The target is a SWIM-type domain-containing protein from Thermoprotei: MTVNYKIVKESLQSSTNLSSLSDRVWESLHERRVLRLTCGETYFWIFSSRERDYLIIPKVYCSCMDFELNVIMRGSKKYCYHLITQYIAEVRGMFRELRINDELLRDVIIEVLYVGRSNTLRKLMMQ

The starting design is a 75-residue minibinder: DLLRMLRRLHVILKDLARFVQKNKESDSSKQYKKIMKILFDLVFEAFSKSGNKKDPRIVKDIYSMFADAFKDSEQ

A model of the two together, with the target as the first chain:
Amino acid sequence: MTVNYKIVKESLQSSTNLSSLSDRVWESLHERRVLRLTCGETYFWIFSSRERDYLIIPKVYCSCMDFELNVIMRGSKKYCYHLITQYIAEVRGMFRELRINDELLRDVIIEVLYVGRSNTLRKLMMQ
Amino acid sequence: DLLRMLRRLHVILKDLARFVQKNKESDSSKQYKKIMKILFDLVFEAFSKSGNKKDPRIVKDIYSMFADAFKDSEQ
Repeated sequence: MTVNYKIVKESLQSSTNLSSLSDRVWESLHERRVLRLTCGETYFWIFSSRERDYLIIPKVYCSCMDFELNVIMRGSKKYCYHLITQYIAEVRGMFRELRINDELLRDVIIEVLYVGRSNTLRKLMMQ
Repeated sequence: DLLRMLRRLHVILKDLARFVQKNKESDSSKQYKKIMKILFDLVFEAFSKSGNKKDPRIVKDIYSMFADAFKDSEQ
């Protein structure tokens, strides 16, 4: 599978520093910050940074502030860098997969959306 | 903070419903319908546990999210 450069290009339309964006994306891929949480036949995508976690719905949504301000409110770009990173991670298999039950999935998603950082996820990643 | 979470979920549900409608036969569409149901159930459960503060605006927003999401994805 090849990366669709249209998606990457659309995210970069408002960016003035392409090399900085590329470095951040590649660092995030190599550090395996993109997670797929699988529960039965359903899965959710999370971008987990050192201080915050973001819910990602591929090509549609990221819970980060950049997406809220610049994609939703201003409309000046279509994707945040977390969405670009998740897309590349999915195509290239550069993500961590965690299989969890319904109760843990619910806790993670609530913590990500309500608090912005999931302590439940941190515990799962240490196992 | 409940109102902010409901607003985020409203945006998510609307965008997911549009995606599902455009891609009705894809495997991605099936996954997004399951995601929509899970997110809606989380909102409904969180609202129930919040001590049942019956703000009419919150109740109206929840019904609107449900109607919008399942109207577009109902097939």

The site is largely hydrophobic. The binder's first helix lies across target Ile57, Val60, Tyr61, Leu113 and Tyr114. Its second covers target Phe44, Ile109 and Ile110, with salt bridges to target Glu41 and Arg106. All structures and outcomes here are computed, and none has been tested experimentally. Each trial mutates the template, meaning the best binder so far.

What do Lys22Gln, Ile38Thr and Leu42Ile do to the starting design?

Predicted binding is stronger, and this becomes the template. On the second helix, Ile42 keeps leucine's contacts with target Arg106, Ile109 and Ile110, while Thr38 holds target Phe44 but lets go of Thr42. Binder position 22 makes no lasting contact. New packing of binder Met5 against target Leu113, and binder Ala46 against target Ile110, suggests a closer fit, though no single mutation can be credited.

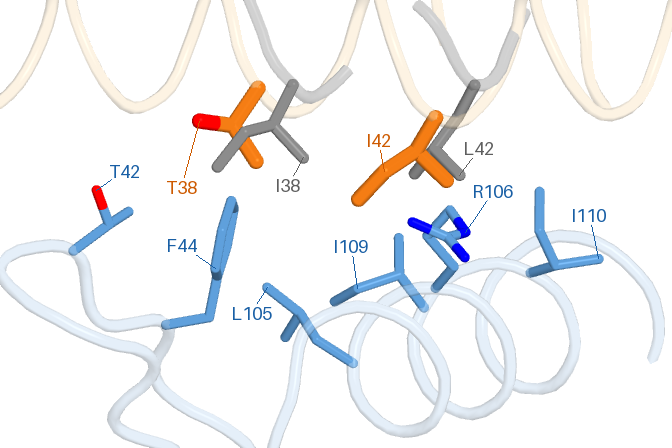
Leu42Ile and Ile38Thr beside target Thr42, Phe44, Arg106, Ile109 and Ile110, with old side chains gray, new ones orange and target residues blue. Only one of the repeated predictions is pictured each time, with dashes for its possible hydrogen bonds; the text follows the consensus of the predictions, so the two can differ.

How does the template respond to Asp1Gln, Phe19Trp and Ile42Asp?

Computed binding goes down sharply, and no reliable bound structure emerges. Binder Ile42 lies against target Ile109 and Ile110, where burying a charge is probably costly, even with target Arg106 nearby. Enlarging binder Phe19, beside target Lys59 and Val60, may also contribute.

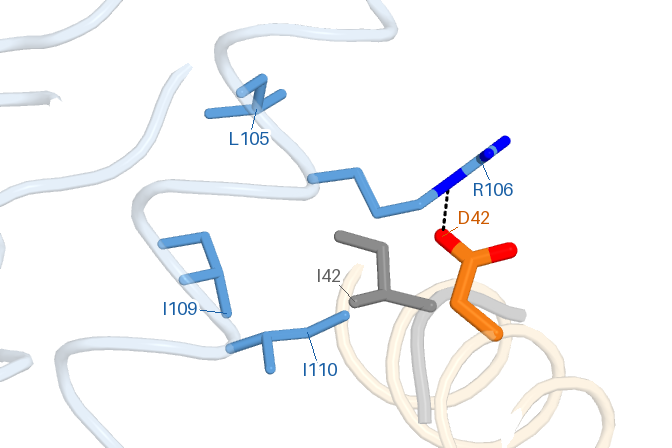
Ile42Asp with target Leu105, Arg106, Ile109 and Ile110.

What happens with Ile12Ala and Tyr32Phe?

The design is a far poorer predicted binder and cannot be placed with confidence. In the template, Ile12 rests on target Tyr61, while binder Tyr32 meets target Ile57 and Val60 and hydrogen-bonds to the target's Pro58 backbone. Phenylalanine lacks the hydroxyl for that bond, a possible cause that this trial does not isolate.

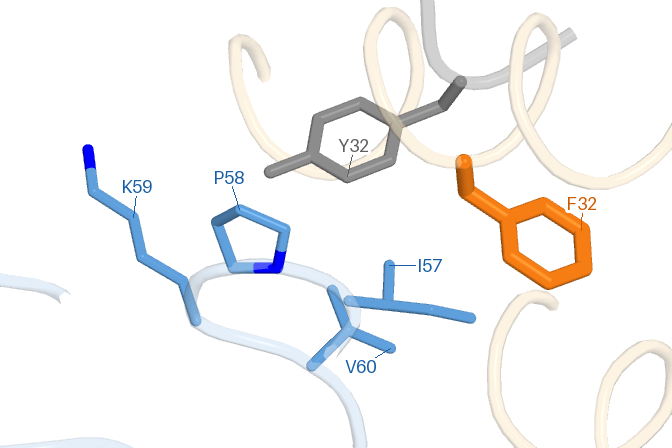
Tyr32Phe with target Ile57, Pro58, Lys59 and Val60.

What is the effect of Ile35Asn alone?

Predicted binding is about the same, so the template keeps isoleucine. Asparagine preserves the second helix's contact with target Phe44 and adds a hydrogen bond to the target's Tyr43 backbone. That bond may just repay the cost of burying a polar group.

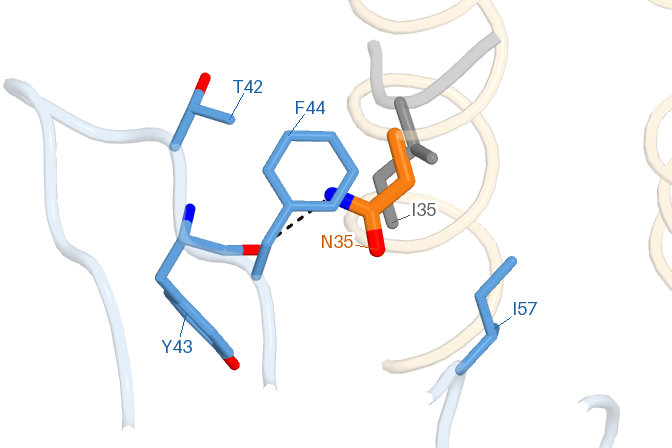
Ile35Asn with target Thr42, Tyr43, Phe44 and Ile57.

And Leu39Phe, one turn along the same helix?

It is disfavored by the calculation, which leaves the binder's placement uncertain. Binder Leu39 sits against target Phe44, and a rigid aromatic ring may not fit the space that leucine fills.

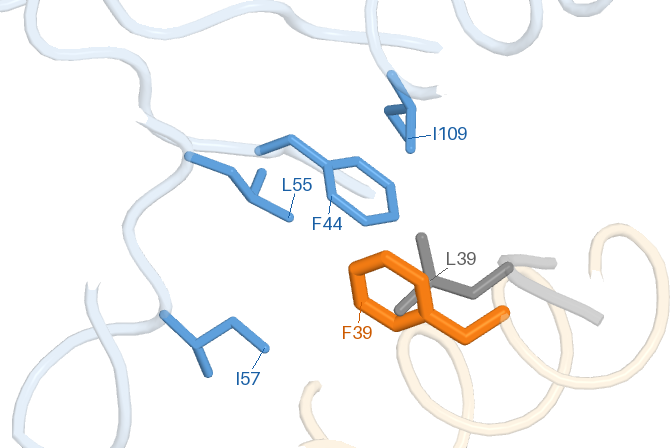
Leu39Phe among target Phe44, Leu55, Ile57 and Ile109.

How do Ile12Leu, Phe19Arg and Glu45Asp fare together?

They are predicted to diminish binding. Binder Leu12 still meets target Tyr61, and binder Asp45 still pairs with target Arg106. Binder Arg19 trades packing against target Lys59 and Val60 for a hydrogen bond to the latter's backbone. However, the binder shifts, losing contacts with target Leu113 and the salt bridge to target Glu41, which may outweigh the new bond.

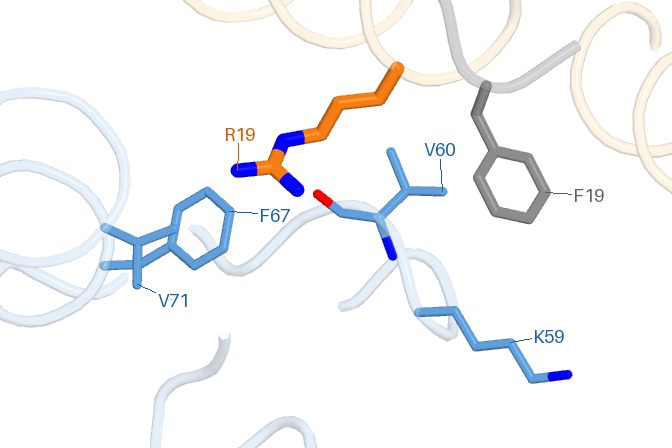
Phe19Arg near target Lys59, Val60, Phe67 and Val71.

What comes of Leu16Met with Lys34Gln?

Computed binding goes up, and both mutations join the template. On the first helix, Met16 retains target Ile57 but not Val60. Binder Gln34 gives up the salt bridge to target Glu41 and only grazes target Thr42, against which binder Thr38 now settles. These contacts do not clearly explain the gain, but the salt bridge appears dispensable.

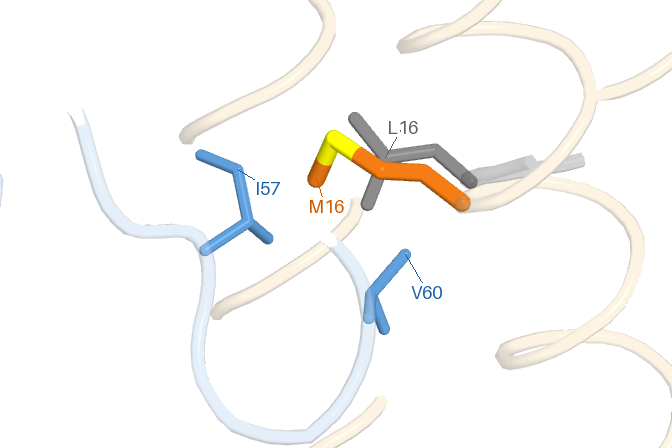
Leu16Met beside target Ile57 and Val60.

What does Asp15Leu do on its own?

It is predicted to boost binding and is carried forward. Aspartate at this first-helix position only brushes target Val60, whereas leucine lightly touches target Val60, Tyr61, Phe67 and Ile72. The benefit plausibly comes from replacing a charge with a nonpolar side chain beside a hydrophobic patch.

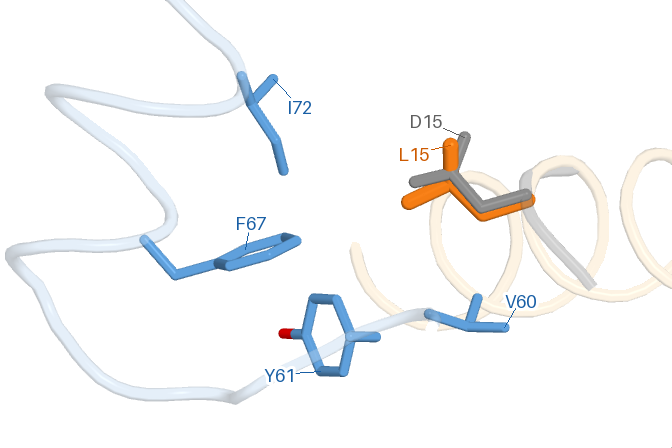
Asp15Leu facing target Val60, Tyr61, Phe67 and Ile72.

Where do Met5His and Leu39Lys lead?

Predicted binding is much weaker, with no dependable model of the complex. Binder Met5 normally covers target Ile110, Leu113 and Tyr114, and binder Leu39 meets target Phe44. Both replacements bring polar groups to nonpolar surfaces, so either could be responsible.

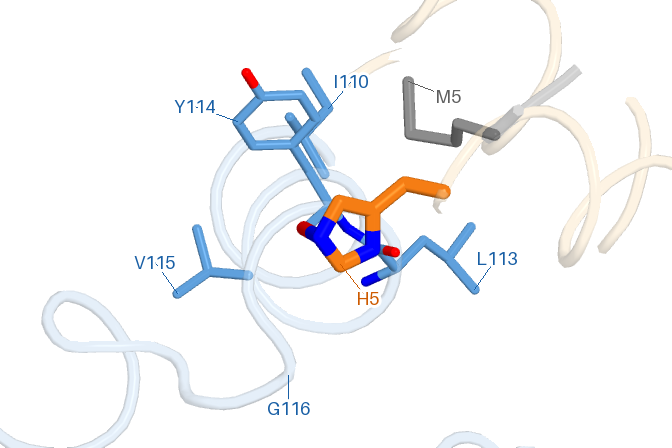
Met5His near target Ile110, Leu113 and Tyr114.

What about Arg8Glu, Met16Leu and Val43Thr?

This is a poorer predicted binder. Binder Arg8 hydrogen-bonds to the target backbone at Ser63 and Leu113, while glutamate, which cannot donate such bonds, turns to target Tyr61. Binder Leu16 keeps target Ile57, but binder Thr43 loses valine's faint contact with target Ile110 and Leu113. Packing elsewhere against target Leu105 and Leu113 also lapses, suggesting a looser hold on that target helix.

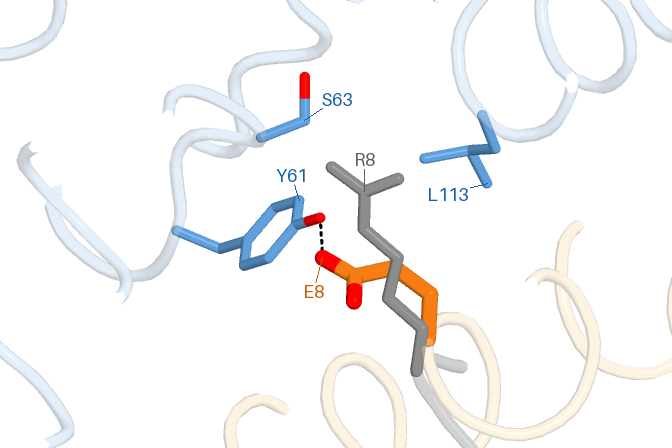
Arg8Glu with target Tyr61, Ser63 and Leu113.

How does Ile12Ala behave when paired with Asn23Phe?

The pair is favored by the calculation and enters the template. Binder Ala12 still reaches target Tyr61, and loop position 23 stays clear of the target. Binder Val11 and the backbone of binder Arg8 now engage that tyrosine too, although Arg8 loses its bond to target Leu113 and approaches the like-charged target Arg52. Alanine may let the first helix sit closer. Its acceptance here points to Tyr32Phe as the likelier problem earlier, though the templates differ.

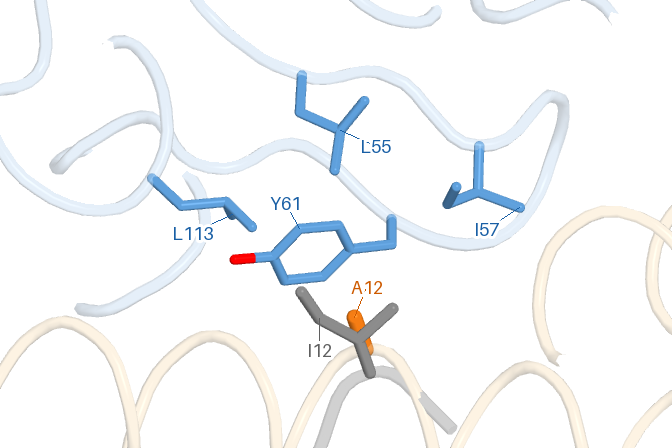
Ile12Ala among target Leu55, Ile57, Tyr61 and Leu113.

What follows from Met5Leu, Phe19Tyr and Val43Ala?

Computed binding goes down. Binder Leu5 retains target Leu113 and Tyr114, and binder Tyr19 touches target Lys59 as well as Val60. Binder Ala43 falls short of target Ile110 and Leu113, and binder Leu2 leaves target Tyr114. With other contacts both gained and lost, no clear cause stands out.

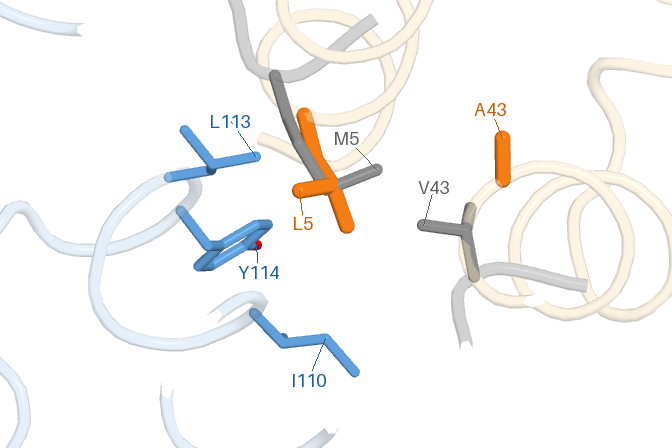
Met5Leu and Val43Ala beside target Ile110, Leu113 and Tyr114.

How do Leu2Phe, Arg8Ala and Phe19Tyr affect the template?

They are strongly disfavored by the calculation. Binder positions 2 and 19 keep their respective partners, target Tyr114 and Val60. Binder Ala8 removes the positive charge near target Arg52, but loses the backbone hydrogen bond to target Tyr61 and only skims that residue. Binder Leu15 also slips off target Val60, so the first helix may be less well seated.

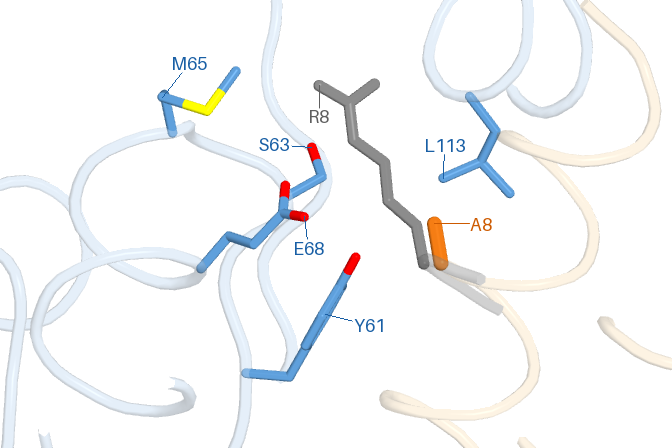
Arg8Ala near target Tyr61, Ser63, Met65, Glu68 and Leu113.

What is the result of Met16Phe, Ile35Met and Leu39Ile?

The design is a much poorer predicted binder. Binder Met35 and Ile39 both keep target Phe44, and the isoleucine adds target Leu55. Binder Phe16, however, leaves target Ile57 and scarcely reaches Val60, while binder Arg8 and Val11 lose target Tyr61. Reshaping these central side chains may pry the first helix out of position.

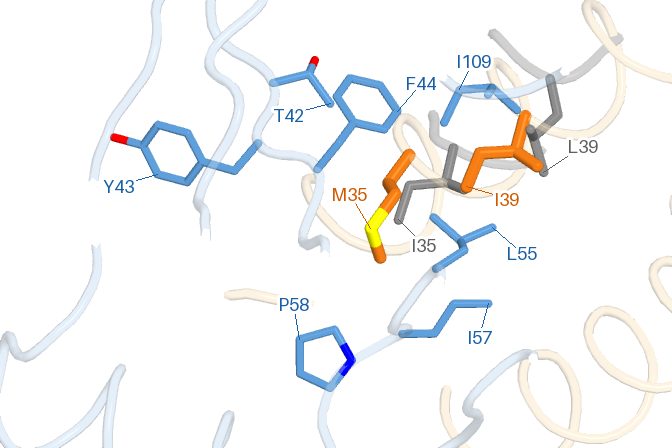
Ile35Met and Leu39Ile with target Phe44, Leu55, Ile57 and Ile109.

What if the mutations are Asp1Asn, Leu2Ile and Leu39Tyr?

Predicted binding is far weaker, and the bound arrangement is unresolved. In the template, Asp1 and Leu2 lie by target Tyr114, and binder Leu39 by target Phe44. Given the result for Leu39Phe alone, another ring at that position is a reasonable suspect.

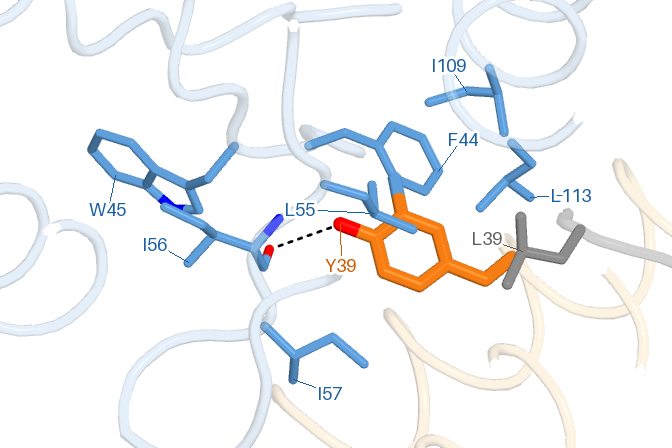
Leu39Tyr among target Phe44, Leu55, Ile57, Ile109 and Leu113.

How does Glu45Asp fare alongside Ile58Leu?

The pair is predicted to diminish binding. Binder Glu45 lies along target Arg106 and forms a salt bridge with it, whereas the shorter aspartate hardly reaches it here. Aspartate keeps that bridge in an earlier trial, so reach may depend on how the binder sits. Binder position 58, on the third helix, is away from the interface but could act indirectly.

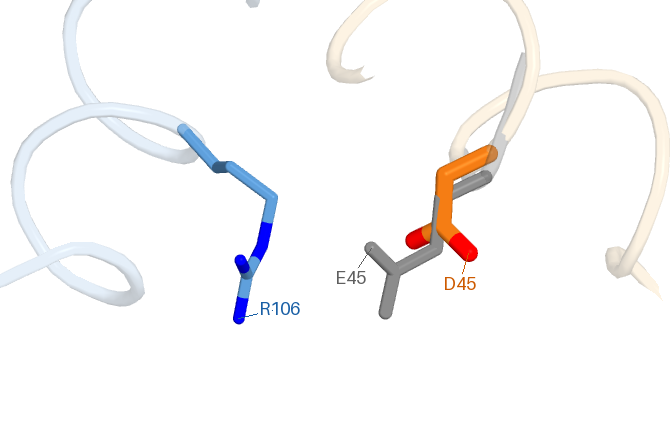
Glu45Asp opposite target Arg106.

What do Leu2Phe and Ser28Asp bring?

Computed binding is essentially unchanged, and the template stands. Binder Phe2 stays on target Tyr114. Binder Asp28 replaces serine's hydrogen bond to target Lys59 with a salt bridge and also bonds to target Tyr5. Hydrogen bonds lost at target Tyr61 and Thr42 may offset these gains.

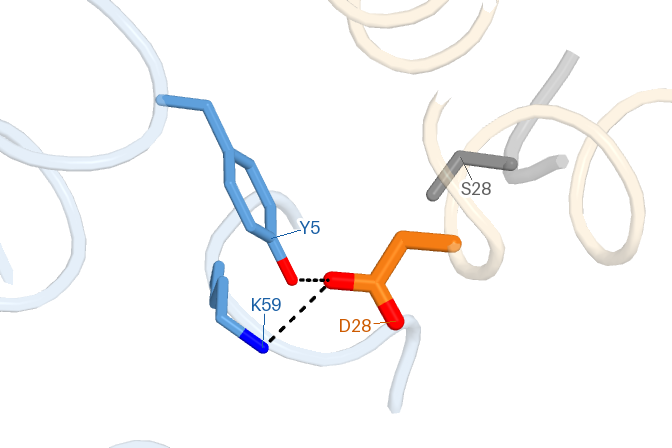
Ser28Asp with target Tyr5 and Lys59.

And Leu2Phe combined with Arg18Ile?

Computed binding falls steeply. Binder Phe2 makes only glancing contact with target Tyr114, and binder position 18 has no lasting target partner before or after. Elsewhere, binder Leu15 loses target Val60, and binder Gln34 loses target Thr42. These modest changes do not readily explain so large a drop.

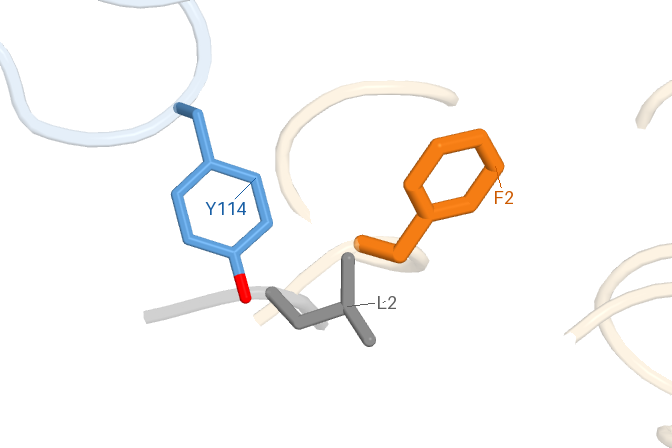
Leu2Phe beside target Tyr114.

Which design is best overall?

It carries Ile12Ala, Asp15Leu, Leu16Met, Lys22Gln, Asn23Phe, Lys34Gln, Ile38Thr and Leu42Ile. It is a far better predicted binder than the starting design, with a confidently modelled interface.

Its sequence is: DLLRMLRRLHVALKLMARFVQQFKESDSSKQYKQIMKTLFDIVFEAFSKSGNKKDPRIVKDIYSMFADAFKDSEQ

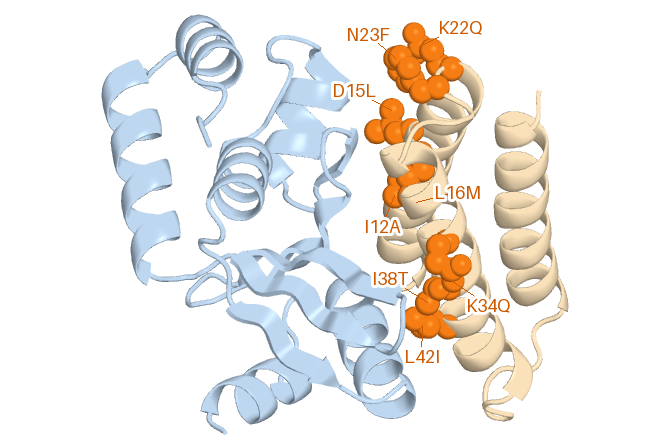
The whole final complex, with the target pale blue, the binder pale orange and side chains that differ from the start as orange spheres.

What does this target want from a binder?

The predictions favor two helices presenting closely fitted nonpolar side chains. On the first, binder Leu2 and Met5 cover the area around target Tyr114, while binder Val11, a small Ala12, Leu15, Met16 and Phe19 line the surface around target Ile57, Val60 and Tyr61. Leucine in place of aspartate at binder position 15 is the one gain traced to a single mutation.

On the second helix, the predictions favor Leu39 against target Phe44 and an aliphatic residue at binder position 42 against target Ile109 and Ile110. Binder position 35 accepts isoleucine or asparagine. The polar contacts that appear worth keeping join binder Tyr32 to the target's Pro58 backbone and binder Glu45 to target Arg106.

The calculation disfavors aromatic rings at binder position 39. On the less certain evidence of combined mutations, it also disfavors charges at binder positions 39 and 42 and replacing the binder's Met5, Arg8, Phe19 or Val43. Added hydrogen bonds and salt bridges do not reliably improve predicted binding, so hydrophobic fit appears to come first.